# Side-chain replacements in an antibody Fv directed at an aldehyde-activating protein

The target is an aldehyde-activating protein from Pseudomonadota.

Target sequence: MITGSCLCGEVSYEMEESKAGSAFHCHCSDCKKVTGSGKATVVEISENDIEIFGKCKTFEKLGSDGSHVRRAFCPICGSQMFTFVRENVGALFVKVGTMDCSSWIRPVATCWASSASPWSPPDENIKTYQGNPPPG

Starting Fv: VH: QITLKESGPTLVKPTQTLTLTCTVSGFKLSLFSVHWIRQPPGKALEWLGVIRSRGETTYNAAFMSRLTITKDNSKNQVVLTMNNMDPVDTATYYCARNDHVTYYLFYWGQGTLVTVSS VL: DIQMTQSPSSLSASVGDRVTITCKASQDIGYYLAWYQQKPGKAPKLLIYDASYRLTGVPDRFSGSGYGTDFTFTISSLQPEDIATYFCQQGYEEPLTFGQGTKLEIK

All structures and binding outcomes described here are computed predictions, and none has been measured.

## 1. H:H100Y

The replacement H:H100Y, in CDR-H3, comes out behind the starting design in the prediction. (H: and L: mark the heavy and light chains, target residues have no prefix, and each chain is numbered sequentially.) H:H100 hydrogen-bonds to the backbone of E47 and I50 and rests against these residues and I52. With tyrosine, the Fv cannot be placed reliably. The larger ring probably cannot reproduce the bonding geometry of the imidazole. The starting design remains the parent, the best design so far, from which each variant is made.

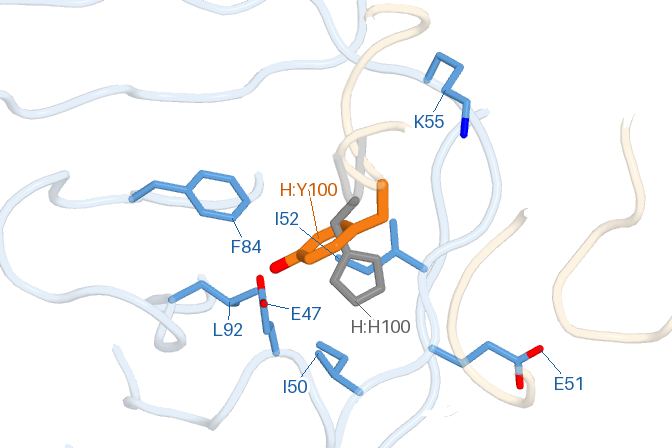
H:H100Y is laid onto the parent's pose near E47, I50 and I52, with the old side chain gray, the new one orange and target residues blue. These views use one predicted model apiece and draw its polar contacts as dashes; the discussion ignores those that don't recur across predictions.

## 2. H:R54M

In CDR-H2, H:R54M is expected to hurt, and it is not kept. The arginine forms salt bridges with E14 and E51 while lying against E51 and F53. Methionine offers a long, flexible chain without the charge, and the variant's pose is uncertain. Nonpolar contact alone appears to be a poor match for this acidic patch.

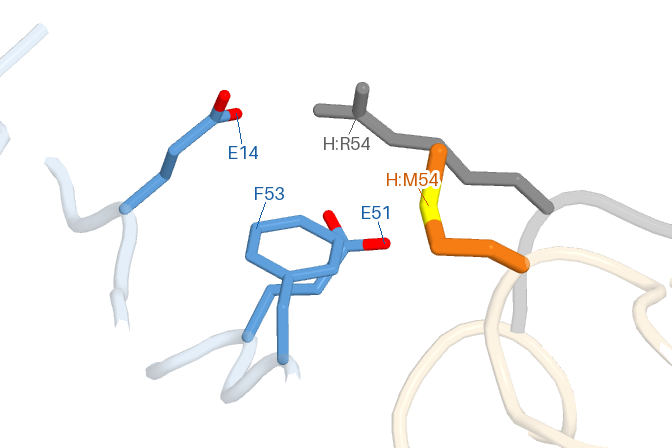
H:R54M is shown with target residues E14, E51 and F53.

## 3. H:R97L

The prediction puts H:R97L behind the parent, which stays unchanged. H:R97, at the base of CDR-H3, only grazes E47, yet the leucine variant has no dependable pose. So slight a contact does not explain the result, although arginine may support the loop or supply favorable charge near an acidic surface.

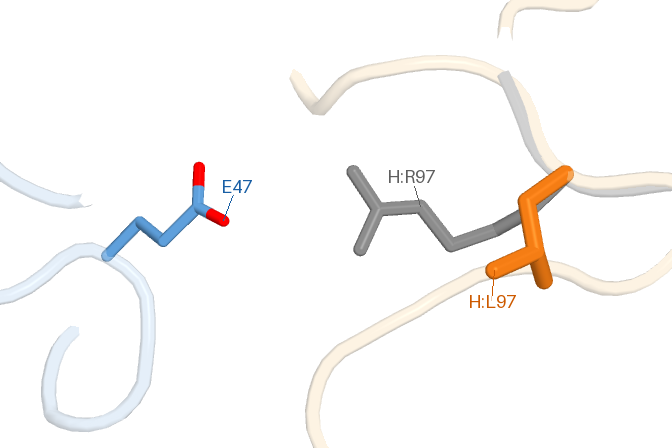
H:R97L is laid onto the parent's pose beside E47.

## 4. L:G30D

L:G30D, in CDR-L1, comes out ahead in the prediction and is carried forward. Glycine makes no consistent contact with the target, whereas aspartate forms a salt bridge with K57. The neighboring L:Y31 also gains a hydrogen bond to the backbone of T58. Pairing with the lysine plausibly helps settle the loop against this target strand.

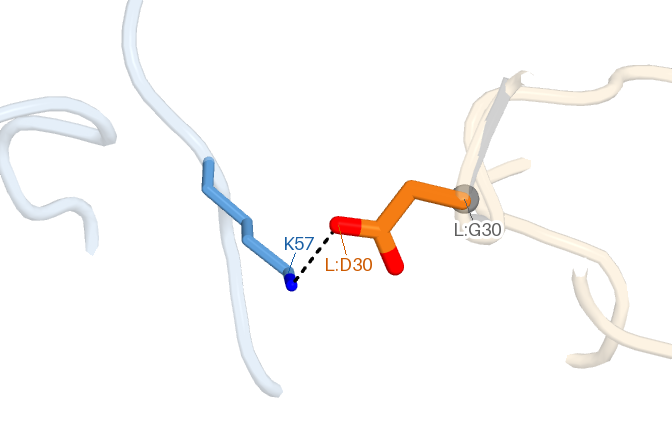
L:G30D is shown with target residue K57.

## 5. H:F27V

H:F27V falls far behind the new parent in the prediction and is discarded. This CDR-H1 phenylalanine makes only glancing contact with N48, but with valine no reliable arrangement of the complex emerges. Direct contact cannot account for so large a loss. The ring may instead fill space within the antibody, shaping the loop that presents H:K28, H:L31 and H:F32 to the target.

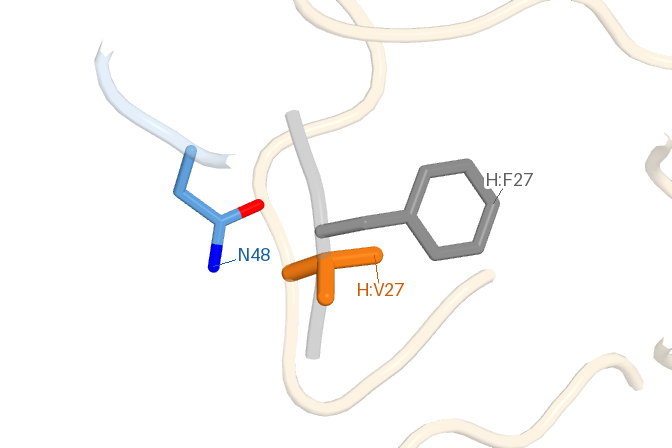
H:F27V is laid onto the parent's pose beside N48.

## 6. H:F32W

Also in CDR-H1, H:F32W is expected to hurt badly, so the parent is retained. Phenylalanine lies against E47, in a target loop, while the tryptophan variant cannot be positioned with confidence. Both side chains are aromatic, which suggests that the difficulty is the size or shape of the indole.

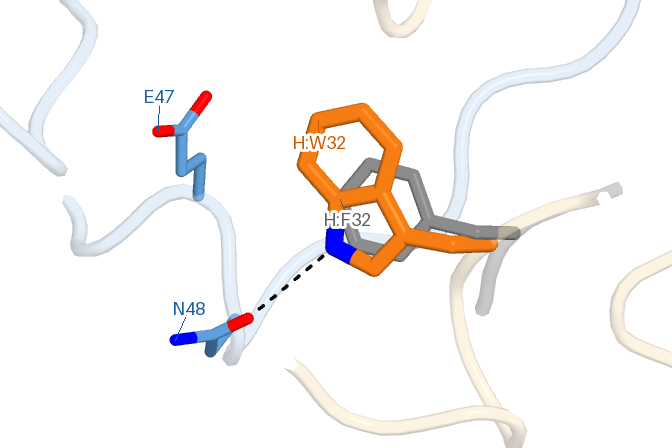
H:F32W is shown with target residues E47 and N48.

## 7. L:L55N

With L:L55N, in CDR-L2, the variant comes out far ahead in the prediction and becomes the parent. Leucine and asparagine each merely brush R86, so the contact changes lie elsewhere. H:H100 now reaches F84, L:Y32 rests against K55, and L:Y49 recovers a hydrogen bond to R86 seen in the starting design. A polar residue here may let the Fv seat better, but its own contacts do not explain the size of the gain.

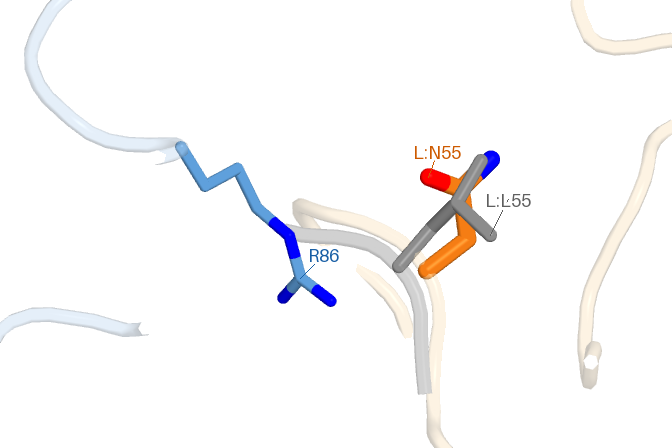
L:L55N is shown with target residue R86.

## 8. H:R54N

H:R54N trails the parent in the prediction and is set aside. Asparagine scarcely reaches E51, giving up arginine's salt bridges to E14 and E51 and its packing with F53. The contact between H:H100 and F84 also disappears. Since neither methionine's length nor asparagine's polarity suffices, the site seems to favor reach combined with positive charge.

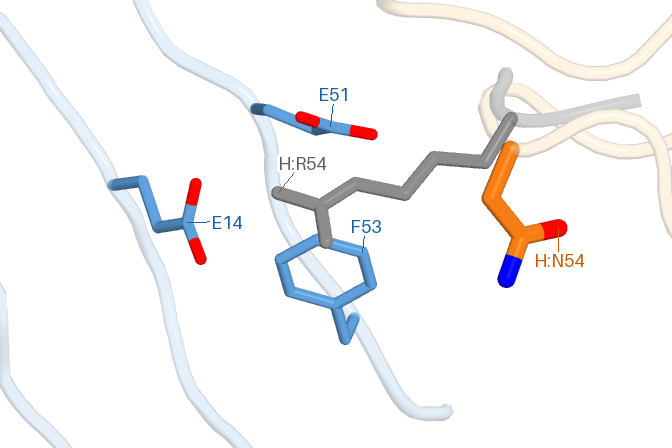
H:R54N is shown with target residues E14, E51 and F53.

## 9. H:R97S

H:R97S is expected to hurt considerably and is not adopted. Serine loses arginine's marginal contact with E47, and H:H100 parts from F84, although the backbone of H:K28 gains a hydrogen bond to N48. These small shifts hardly explain a large setback. Taken with the leucine variant, they suggest an indirect role for arginine, through loop shape or charge.

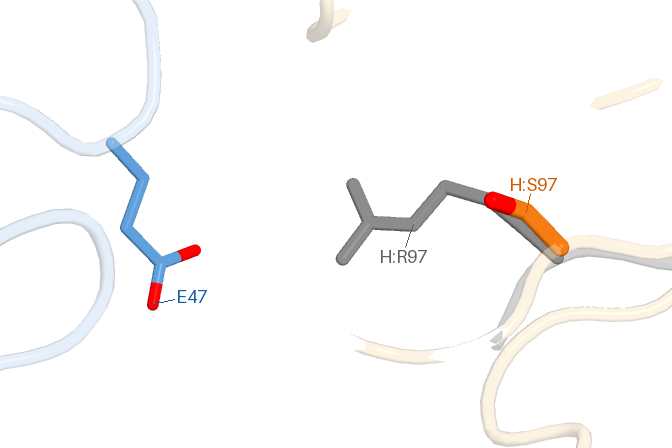
H:R97S is shown with target residue E47.

## 10. L:Y31L

The CDR-L1 variant L:Y31L comes out behind in the prediction, and tyrosine stays. Leucine preserves the packing against K57 but has no hydroxyl, and the hydrogen bond to the T58 backbone is lost. A salt bridge appears between H:R97 and E47, apparently without compensating. Tyrosine probably suits this position because it offers both a broad surface and a polar tip.

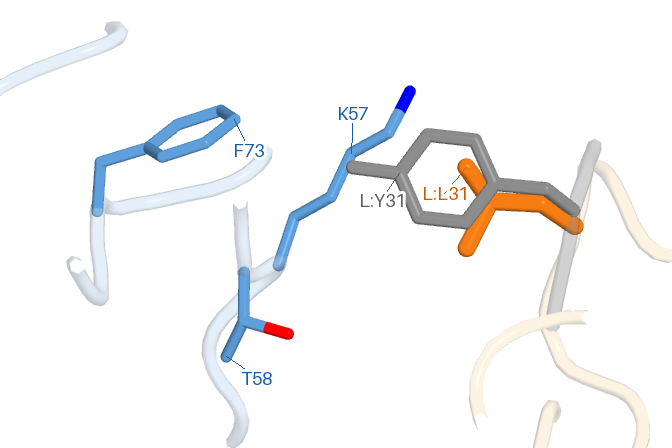
L:Y31L is shown with target residues K57, T58 and F73.

## 11. H:V101A

The prediction places H:V101A, in CDR-H3, far behind the parent, which is kept. Valine nestles among I52, C56, F82 and F84, and its backbone hydrogen-bonds to that of C56. The alanine variant yields no trustworthy pose. Alanine could in principle make the same backbone bond, so the likelier cause is that a methyl group leaves this hydrophobic pocket underfilled.

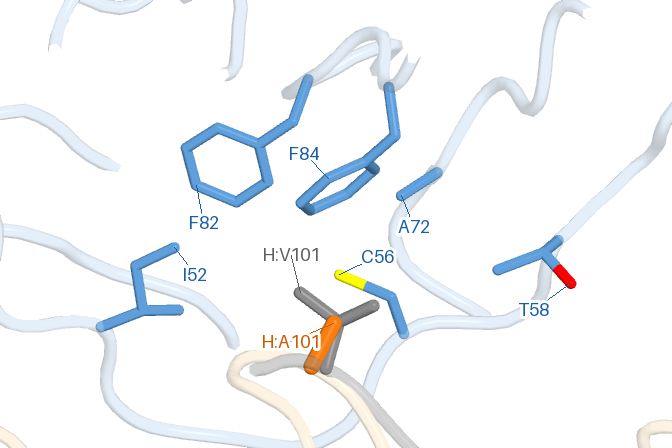
H:V101A is shown among target residues including I52, C56, F82 and F84.

## 12. H:V101Y

At the same position, H:V101Y is expected to hurt severely and is dropped. Tyrosine keeps the backbone bond and the contacts with C56 and F84, and it adds contact with T58 and a hydrogen bond to R70. However, it no longer touches I52 or F82. Elsewhere, H:K28 loses its hydrogen bond to the N48 backbone, H:H100 its contact with F84, and L:Y49 its hydrogen bond to R86. The bulky ring seems to shift the wider interface, and together with alanine it points to a pocket sized for something like valine.

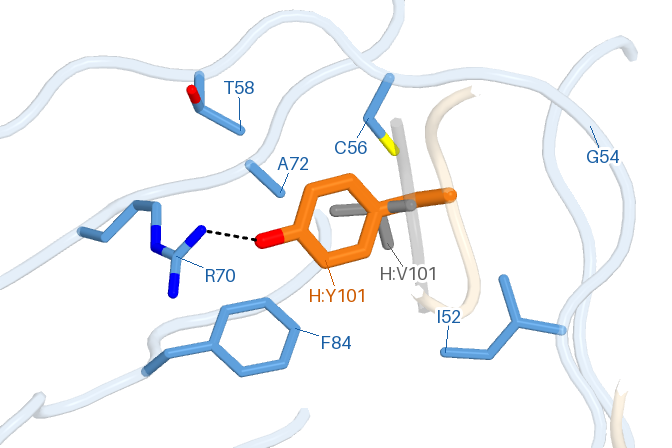
H:V101Y is shown among target residues including I52, C56, T58, R70 and F84.

## 13. H:H100W

H:H100W lands far behind in the prediction, leaving the parent in place. In this parent, histidine bonds to the backbone of E47 and I50 and fits against E47, I50, I52 and F84. With tryptophan, the placement of the Fv is unresolved. As with tyrosine, a larger ring presumably cannot fit while satisfying the same backbone groups, even though it can donate a hydrogen bond.

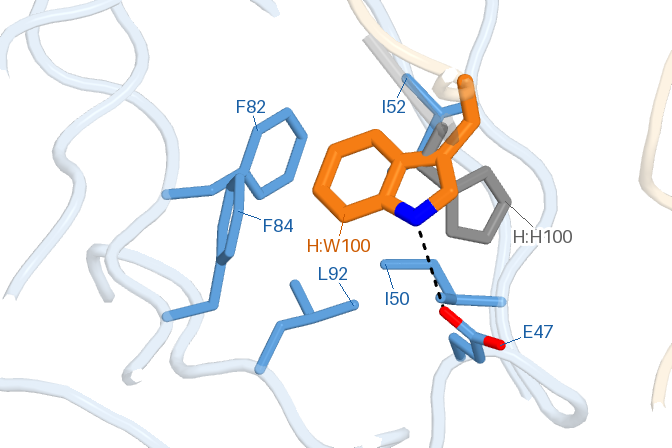
H:H100W is shown among target residues including E47, I50, I52 and F84.

## 14. L:Y32E

In CDR-L1, L:Y32E is expected to help greatly, and it is kept. Tyrosine lies against K55 and K57, whereas glutamate forms a salt bridge with K55 and still contacts K57. The backbone of L:G91 gains a hydrogen bond to K55, while L:T56 loses its packing against R86. As with L:G30D, the likely benefit is an acidic side chain matched to a lysine-rich surface.

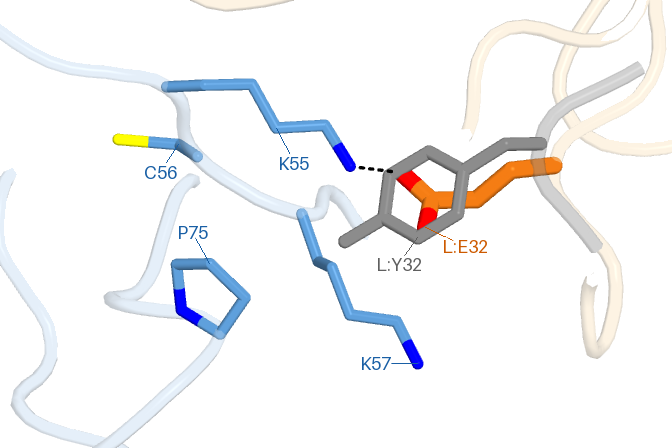
L:Y32E is shown with target residues K55, C56, K57 and P75.

## The best design and what the predictions favor

The best design carries L:G30D/L:Y32E/L:L55N. It comes out far ahead of the starting Fv in the prediction, and its interface is modelled with confidence.

Final Fv: VH: QITLKESGPTLVKPTQTLTLTCTVSGFKLSLFSVHWIRQPPGKALEWLGVIRSRGETTYNAAFMSRLTITKDNSKNQVVLTMNNMDPVDTATYYCARNDHVTYYLFYWGQGTLVTVSS VL: DIQMTQSPSSLSASVGDRVTITCKASQDIDYELAWYQQKPGKAPKLLIYDASYRNTGVPDRFSGSGYGTDFTFTISSLQPEDIATYFCQQGYEEPLTFGQGTKLEIK

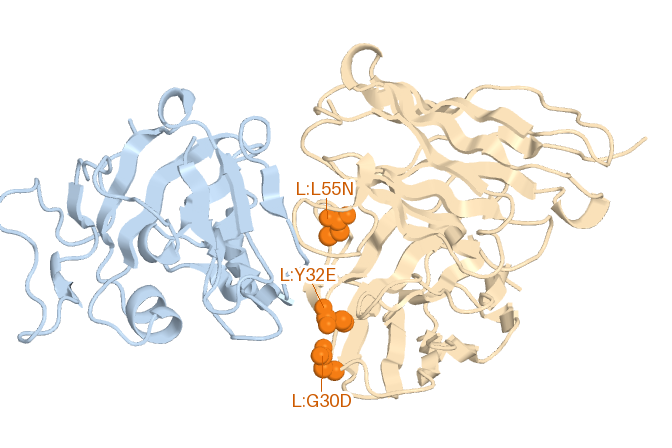
The whole final complex is shown with the target pale blue, the Fv pale orange and the side chains of L:G30D/L:Y32E/L:L55N as orange spheres.

In CDR-H3, the predictions favor a close fit: a compact, branched hydrophobic residue at H:101 for the pocket of I52, C56, F82 and F84, and histidine at H:100 for the backbone of E47 and I50.

Around this core they favor complementary charge. Arginine at H:54 meets E14 and E51, and acidic residues at L:30 and L:32 meet K57 and K55, respectively. The salt bridges from H:K28 to D49 and from H:D99 to R70 follow the same pattern, although neither position is varied here. Tyrosine is preferred to leucine at L:31, where it bonds to the T58 backbone, and asparagine to leucine at L:55, near R86.

The predictions argue against larger rings at H:32 and H:100, a much smaller or larger residue at H:101, and loss of the charge at H:54. They also favor retaining H:F27 and H:R97, whose sparse contact with the target does not make them safe to replace.